Side-chain preferences of a nanobody against a YdhG-like protein

This site asks a binder to cover nonpolar surface while also satisfying the polar groups mixed in with it. Methionines and tyrosines lie among threonines and basic residues, across several strands and their adjoining loops, and any polar group that loses its water needs a new partner.

The target is a YdhG-like domain-containing protein from Mycoplasmatota, possibly one domain of it: MEITSTHIDNYLSTLEPNRLEDILVLTNLLSKVTGRSPKLWGSSIIGYGNLFYKYSTNTSGHMPIIGLSSRKQAITLYLSYDVNQFDILSSLGKYTTGKGCLYIKKLDDVHLDILEKLLYQVYDHVLNLDFVKLVD

The starting binder is a nanobody of 119 residues: EVQLVESGGGLVQPGGSLRLSCAASGFTFSEYSLSWVRQAPGKGLEWVATINNADYDINYVDSVKGRFTISRDNAKKSLYLQMNSLRAEDTAVYYCAKTVFFGRVVDSRGQGTLVTVSS

A model of the two together, with the target as the first chain:
Amino acid sequence: MEITSTHIDNYLSTLEPNRLEDILVLTNLLSKVTGRSPKLWGSSIIGYGNLFYKYSTNTSGHMPIIGLSSRKQAITLYLSYDVNQFDILSSLGKYTTGKGCLYIKKLDDVHLDILEKLLYQVYDHVLNLDFVKLVD
Amino acid sequence: EVQLVESGGGLVQPGGSLRLSCAASGFTFSEYSLSWVRQAPGKGLEWVATINNADYDINYVDSVKGRFTISRDNAKKSLYLQMNSLRAEDTAVYYCAKTVFFGRVVDSRGQGTLVTVSS
Repeated sequence: MEITSTHIDNYLSTLEPNRLEDILVLTNLLSKVTGRSPKLWGSSIIGYGNLFYKYSTNTSGHMPIIGLSSRKQAITLYLSYDVNQFDILSSLGKYTTGKGCLYIKKLDDVHLDILEKLLYQVYDHVLNLDFVKLVD
Repeated sequence: EVQLVESGGGLVQPGGSLRLSCAASGFTFSEYSLSWVRQAPGKGLEWVATINNADYDINYVDSVKGRFTISRDNAKKSLYLQMNSLRAEDTAVYYCAKTVFFGRVVDSRGQGTLVTVSS
């Protein structure tokens, strides 16, 4: 996966106003949590950090530490291999999940203080994975 | 044990169509992003398309947008790639992949199915 030359502002300009408001809160929060500036990865993923990975399948590449994407039906947070391992999730509010993903329809559905704590736990967890190396 | 079995490859003329299928087992299919990746002769792996487990979020590499359609059937534990308006540069071995981390990191893949686009 690769960082694009496209500025995130071009991506943000495509968003509806109330979605844009939520995304801007999340981008500021993720910059706080990661100490990094957002970059656009591929066509639609706002990513923070840069990891080199070499996975057990002998596949390798680059990926963010954490990312997010805005879709019509939900905001996607790209967090970890199994997001349900984090006990604090039970206090977060309204969401759904997939493997490594947290889906939120709108930020008002979640407690931002709990989300911030979750993001710090994810950040620490991802950086301690044994198949990644920080390269930024 | 994770198994991914691709089928539907073959020889087709430019402008033609093929439908690839992938049968999956050994994991909770409905929880994962699934992807098609391909390898052209003498080239590295190229990501082609991903379909997410939530809201059927779908992404394509630019070179196939408008021509290829990824889909999944969670009840049949199957992944599909409808390939239309095929070009010579689409010639490759196509792999079905269980992907993690942004739907891009290949966790497991099958043995592949060969697609040849030639006059």

All structures and binding effects described here come from computation, and none has been measured. Residues are numbered sequentially along each chain, without an antibody numbering scheme. Every edit is in the binder, and each round is compared with the baseline, the best design up to that point.

Round 1 combines Y32W in CDR1 with V105N and D107E in CDR3. Binder Y32 rests on target K99, V105 on target Y53 and Y55, and D107 hydrogen bonds to that same Y55. Against the baseline, predicted binding is judged worse. W32 adds target Y81, but N105 and E107 only graze the target, and binder F101 loses target Y81, L129 and F131. A poorer fit to the tyrosines may outweigh the few contacts gained, though no edit is isolated.

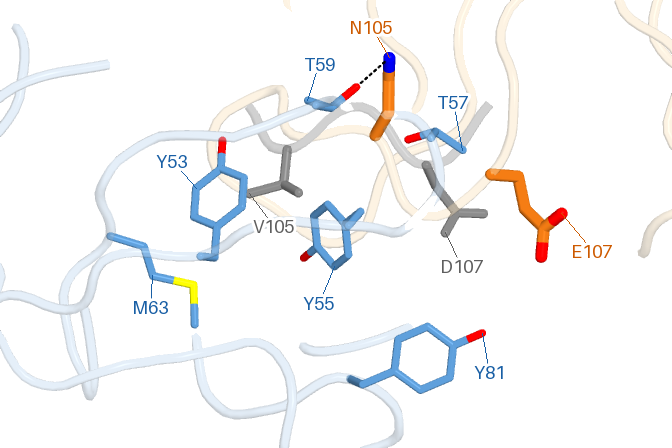
V105N and D107E near target Y53, Y55 and T57, with old side chains in gray, new ones in orange and target residues in blue. Dashes in these pictures mark polar contacts in a single prediction; only those that persist from model to model count as bonds in the text.

Round 2 makes N52R in CDR2, replacing an asparagine that hydrogen bonds to target Y103. The edit produces far looser predicted binding. No reliable pose emerges, but a long, charged arginine is probably a poor substitute for a short amide beside this strand.

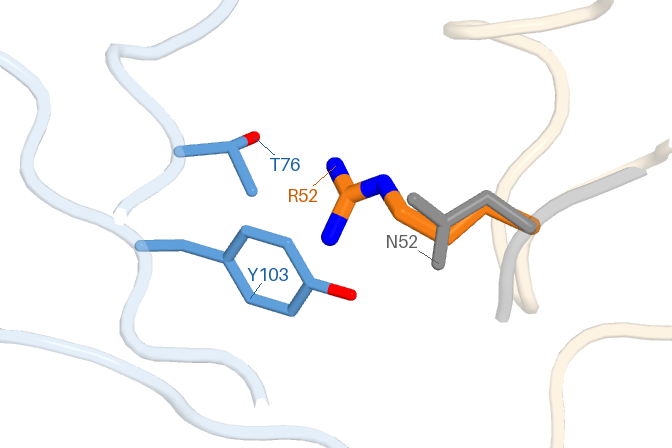
N52R in an overlay with target T76 and Y103.

Round 3 joins A54Y and D55H in CDR2 with V105I in CDR3. The old residues touch target Y103, Q73 and the Y53 and Y55 pair, respectively. Following these edits, modelled binding is greatly reduced. The binder cannot be placed with confidence. All three side chains grow, so crowding is plausible, but its source is unknown.

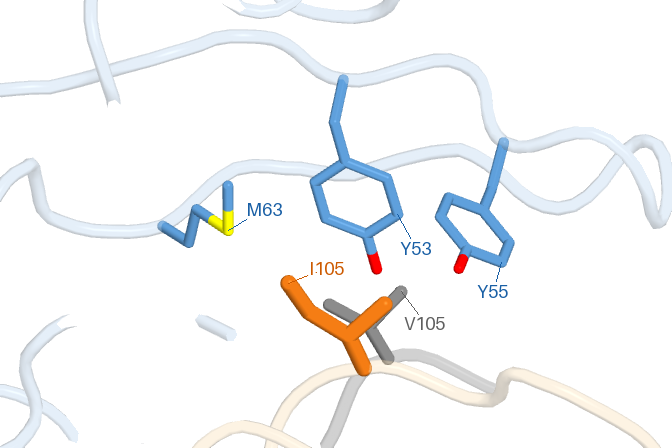
V105I in an overlay with target Y53, Y55 and M63.

Round 4 tries N53Y, at the other CDR2 asparagine that hydrogen bonds to target Y103. The variant is predicted to bind far worse than the baseline. Its position on the target is uncertain, and a bulky ring probably cannot reproduce the amide's bonding geometry.

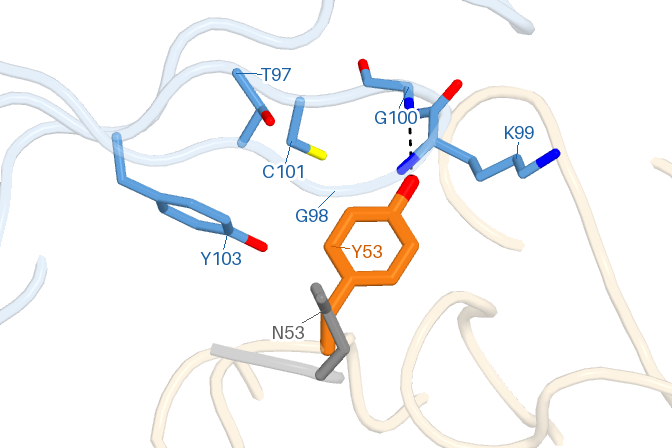
N53Y beside target T97, G98, K99 and Y103.

Round 5 makes D55T in CDR2, where the aspartate lies against target Q73. This produces tighter predicted binding, and the variant becomes the baseline. T55 has no lasting contact with the target, so its contacts do not explain the gain. Removing a charge, or changing how the loop sits, may help. In this baseline binder A54 no longer holds against target Y103, and binder Y56 rests on target R71 and Q73.

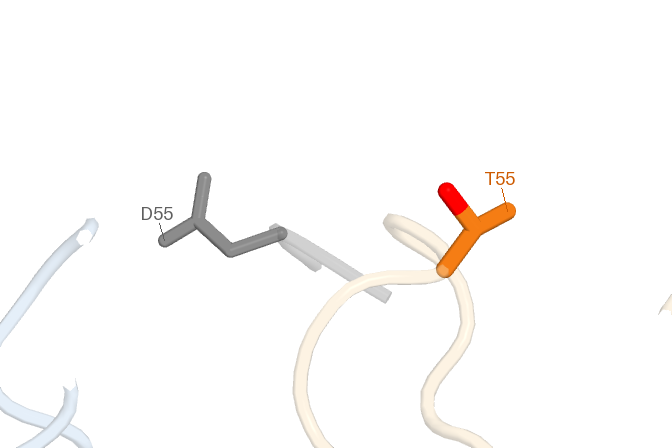
D55T in an overlay, with no target residue close enough to draw.

Round 6 makes S108G in CDR3, at a serine that only brushes target T57. Following the edit, computed binding falls sharply. There is no dependable pose to inspect. Glycine allows more backbone motion, so the serine may matter mainly for the shape of the loop.

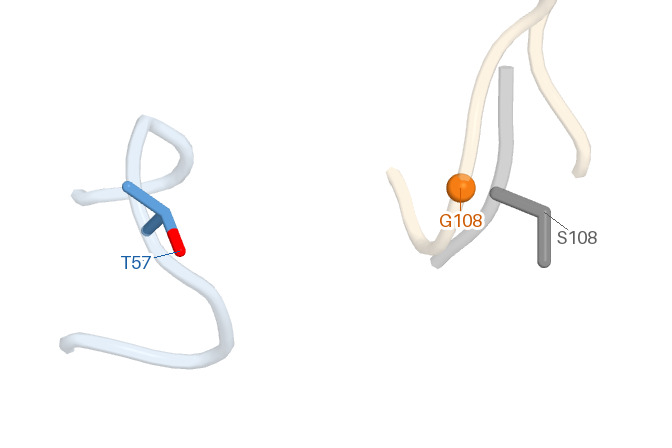
S108G beside target T57.

Round 7 combines A54L, Y56W and I58K, all in CDR2. Of the old residues only Y56 steadily touches the target, at R71 and Q73. Predicted binding is judged far worse than the baseline's. The complex is too uncertain to show which edit is responsible.

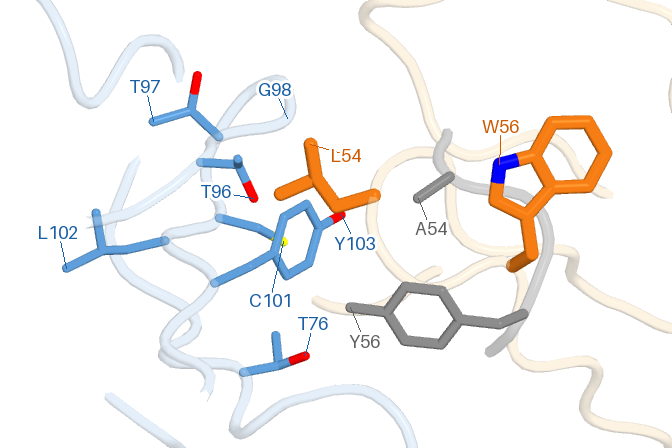
Y56W and A54L in an overlay with target T76, T96, T97 and Y103.

Round 8 takes Y56W alone, replacing the ring that lies on target R71 and Q73. It produces much looser modelled binding. Tryptophan keeps both partners and adds target A74 and Y103, so the contacts do not account for the loss. The larger ring may carry a cost in the loop as it stands, with A54 and T55 beside it.

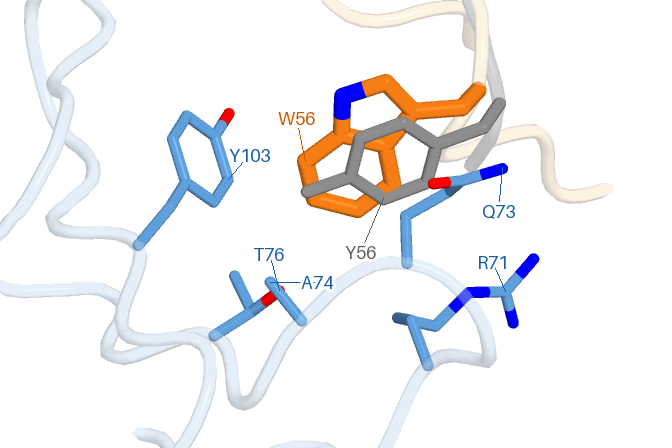
Y56W among target R71, Q73, A74 and Y103.

Round 9 makes F102G in CDR3. The phenylalanine sits in a largely nonpolar patch formed by target M1, I45, M63, P64, I66, G67 and Y78. After the edit, predicted binding is greatly reduced. No convincing pose remains, probably because glycine leaves the patch uncovered and may also slacken the loop.

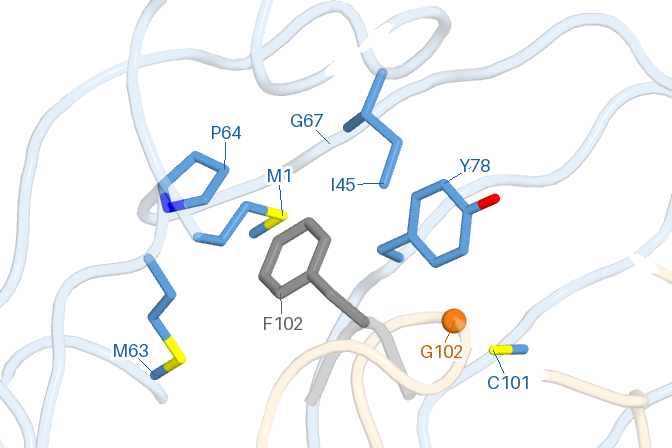
F102G with target M1, I45, M63, P64 and Y78.

Round 10 combines Y56W and F102G with V106I. Y56 and F102 have the partners just described, while V106 in CDR3 touches target T59 and bonds through its backbone to target T57. The variant is predicted to bind far worse. Its pose is unresolved. Since the first two edits are each costly alone, this says little about isoleucine at 106.

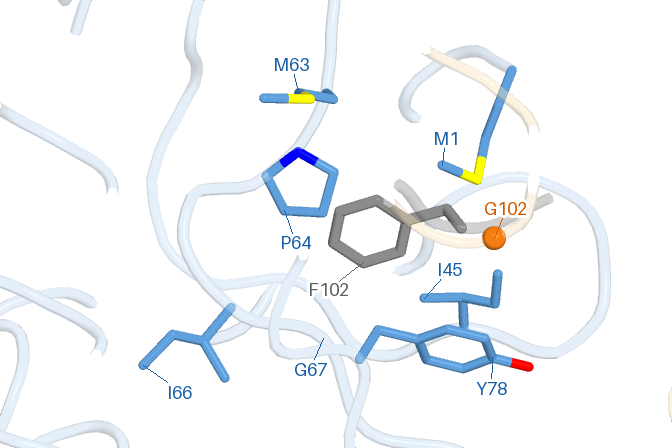
F102G with target I45, M63, I66, G67 and Y78.

Round 11 tests A54L alone, at a CDR2 alanine with no stable target contact in the baseline. The edit produces far looser computed binding. The model offers no trustworthy placement, and the loop in its present form may lack room for leucine.

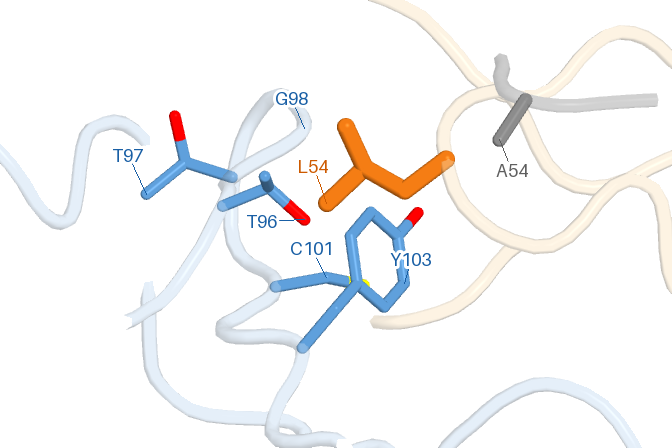
A54L in an overlay with target T96, T97, G98 and Y103.

Round 12 makes E31Q in CDR1. The glutamate forms both a salt bridge and a backbone-to-backbone hydrogen bond with target K99. Following the edit, predicted binding is reduced. Glutamine keeps the backbone bond but loses the salt bridge. Because the side chains are nearly the same size, the missing charge is the likely cause.

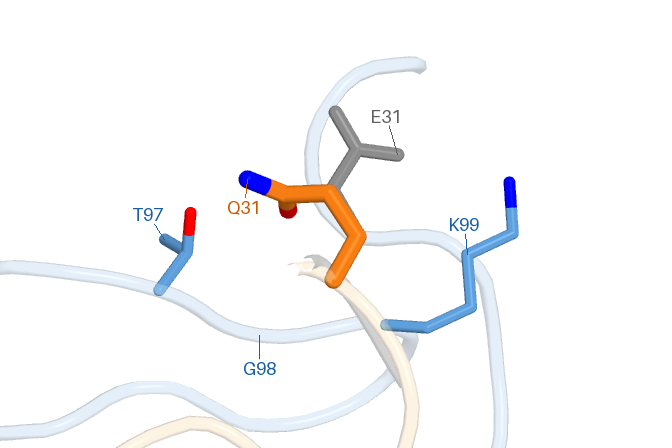
E31Q beside target T97, G98 and K99.

Round 13 combines A54L, T55A and Y56W in CDR2. Neither A54 nor T55 has a steady partner, and Y56 lies on target R71 and Q73. Predicted binding is judged better, and all three edits enter the baseline. L54 now rests on target Y103, W56 spans target R71, Q73, A74 and Y103, and A55 has no regular contact.

A54L and Y56W are each strongly unfavorable beside T55, as is the round 7 variant containing both. Replacing the branched threonine with alanine may let the loop seat its larger neighbors. T55A is not tested alone, however, so the gain belongs to the combination.

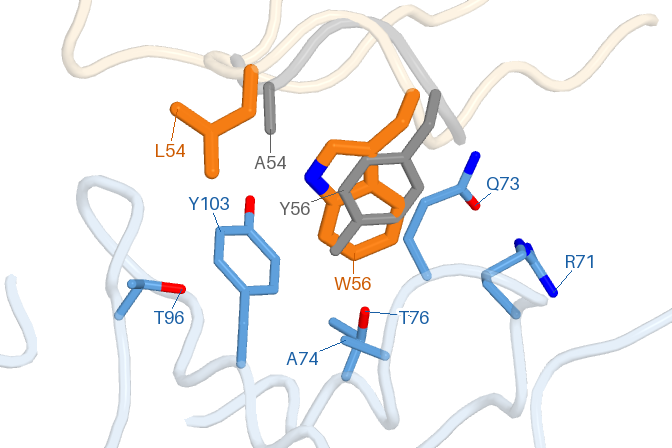
Y56W and A54L with target R71, Q73, A74 and Y103.

Round 14 makes N53T in CDR2. In this baseline the asparagine hydrogen bonds to target Y103 and to the backbone of target T97. The edit produces much looser predicted binding. T53 makes neither bond and merely skims target G98, while binder L54 loses target Y103. Threonine is polar but probably too short to bridge the same partners.

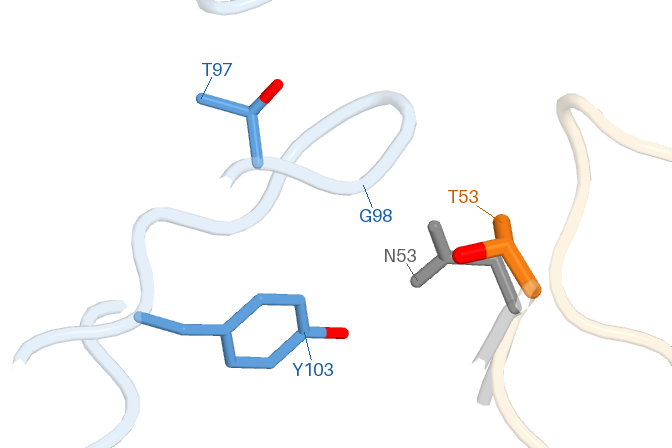
N53T beside target T97, G98 and Y103.

Round 15 tries F102M, at the CDR3 ring covering the nonpolar patch around target I45 and M63. Following the edit, modelled binding is greatly reduced. Methionine retains target I45, P64 and Y78 but gives up M1, M63, I66 and G67. A new backbone hydrogen bond between binder R104 and target Y53 does not compensate. Together with the glycine result, this suggests that the patch needs the breadth and rigidity of a ring.

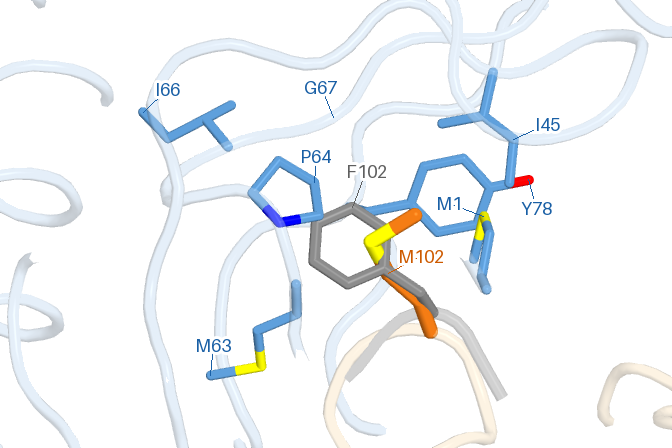
F102M with target M1, I45, M63, P64 and Y78.

Round 16 makes I58K alone, at a CDR2 position without a persistent target contact. The variant is predicted to bind better, and K58 joins the baseline. Lysine finds no steady partner either, so the contacts leave the gain unexplained. A charged side chain may simply suit a position facing solvent.

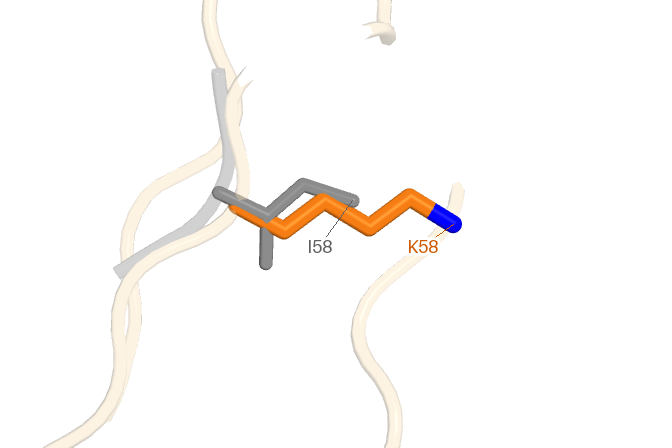
I58K, with no target residue near enough to draw.

Round 17 makes R104M in CDR3, where arginine leans on target M1. This produces far looser computed binding. Methionine keeps that contact and adds target W41, M63 and P64, but binder F102 loses target M1, M63 and I66. The new side chain appears to compete with the phenylalanine for the same surface.

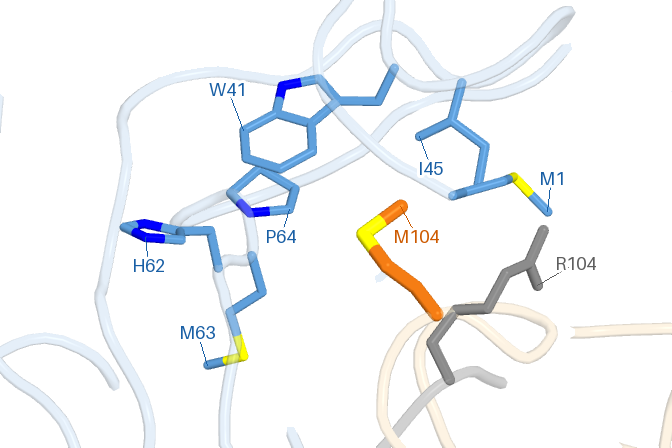
R104M with target M1, W41, M63 and P64.

Round 18 makes E31R, reversing the CDR1 charge that pairs with target K99. After the edit, predicted binding is sharply reduced. Arginine keeps the backbone bond and forms a salt bridge with target D82 instead. Elsewhere, binder N52 loses its bond to target Y103, and binder F101 loses target Y81 and L129. The new pairing may shift the whole binder, which would explain a larger penalty than that of neutral glutamine.

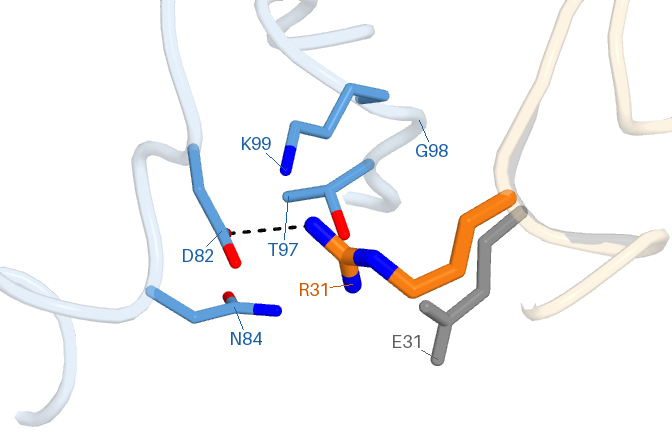
E31R with target D82, N84 and K99.

The best design overall is the round 16 variant, which differs from the start by A54L, D55A, Y56W and I58K. It is predicted to bind far better than the start, and its interface is modelled with confidence.

Its sequence is: EVQLVESGGGLVQPGGSLRLSCAASGFTFSEYSLSWVRQAPGKGLEWVATINNLAWDKNYVDSVKGRFTISRDNAKKSLYLQMNSLRAEDTAVYYCAKTVFFGRVVDSRGQGTLVTVSS

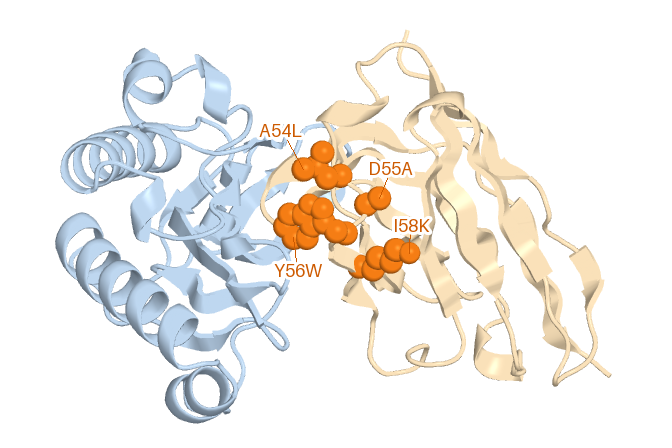
The whole final complex, with the target in pale blue, the binder in pale orange and side chains that differ from the start as orange spheres.

In CDR3, the predictions favor phenylalanine at 102 on the target's nonpolar patch, with binder F101 alongside on target M63, Y81, L129 and F131. They prefer arginine to methionine at 104 and serine to glycine at 108. Binder V105 and D107 suit the target's Y53 and Y55 surface, although that evidence comes only from combined edits. In CDR1, they favor an acidic residue at 31, facing target K99.

In CDR2, the predictions favor asparagines at 52 and 53 for hydrogen bonds to target Y103, then L54, A55 and W56 as a set, and lysine at 58. Binder D57 pairs with target R71 but is untested. The changes to avoid are bulky replacements for either asparagine, a shorter side chain at 53, enlarging 54 or 56 while 55 is threonine, removing the ring at 102, and gaining new contacts at the expense of those made by F101 and F102.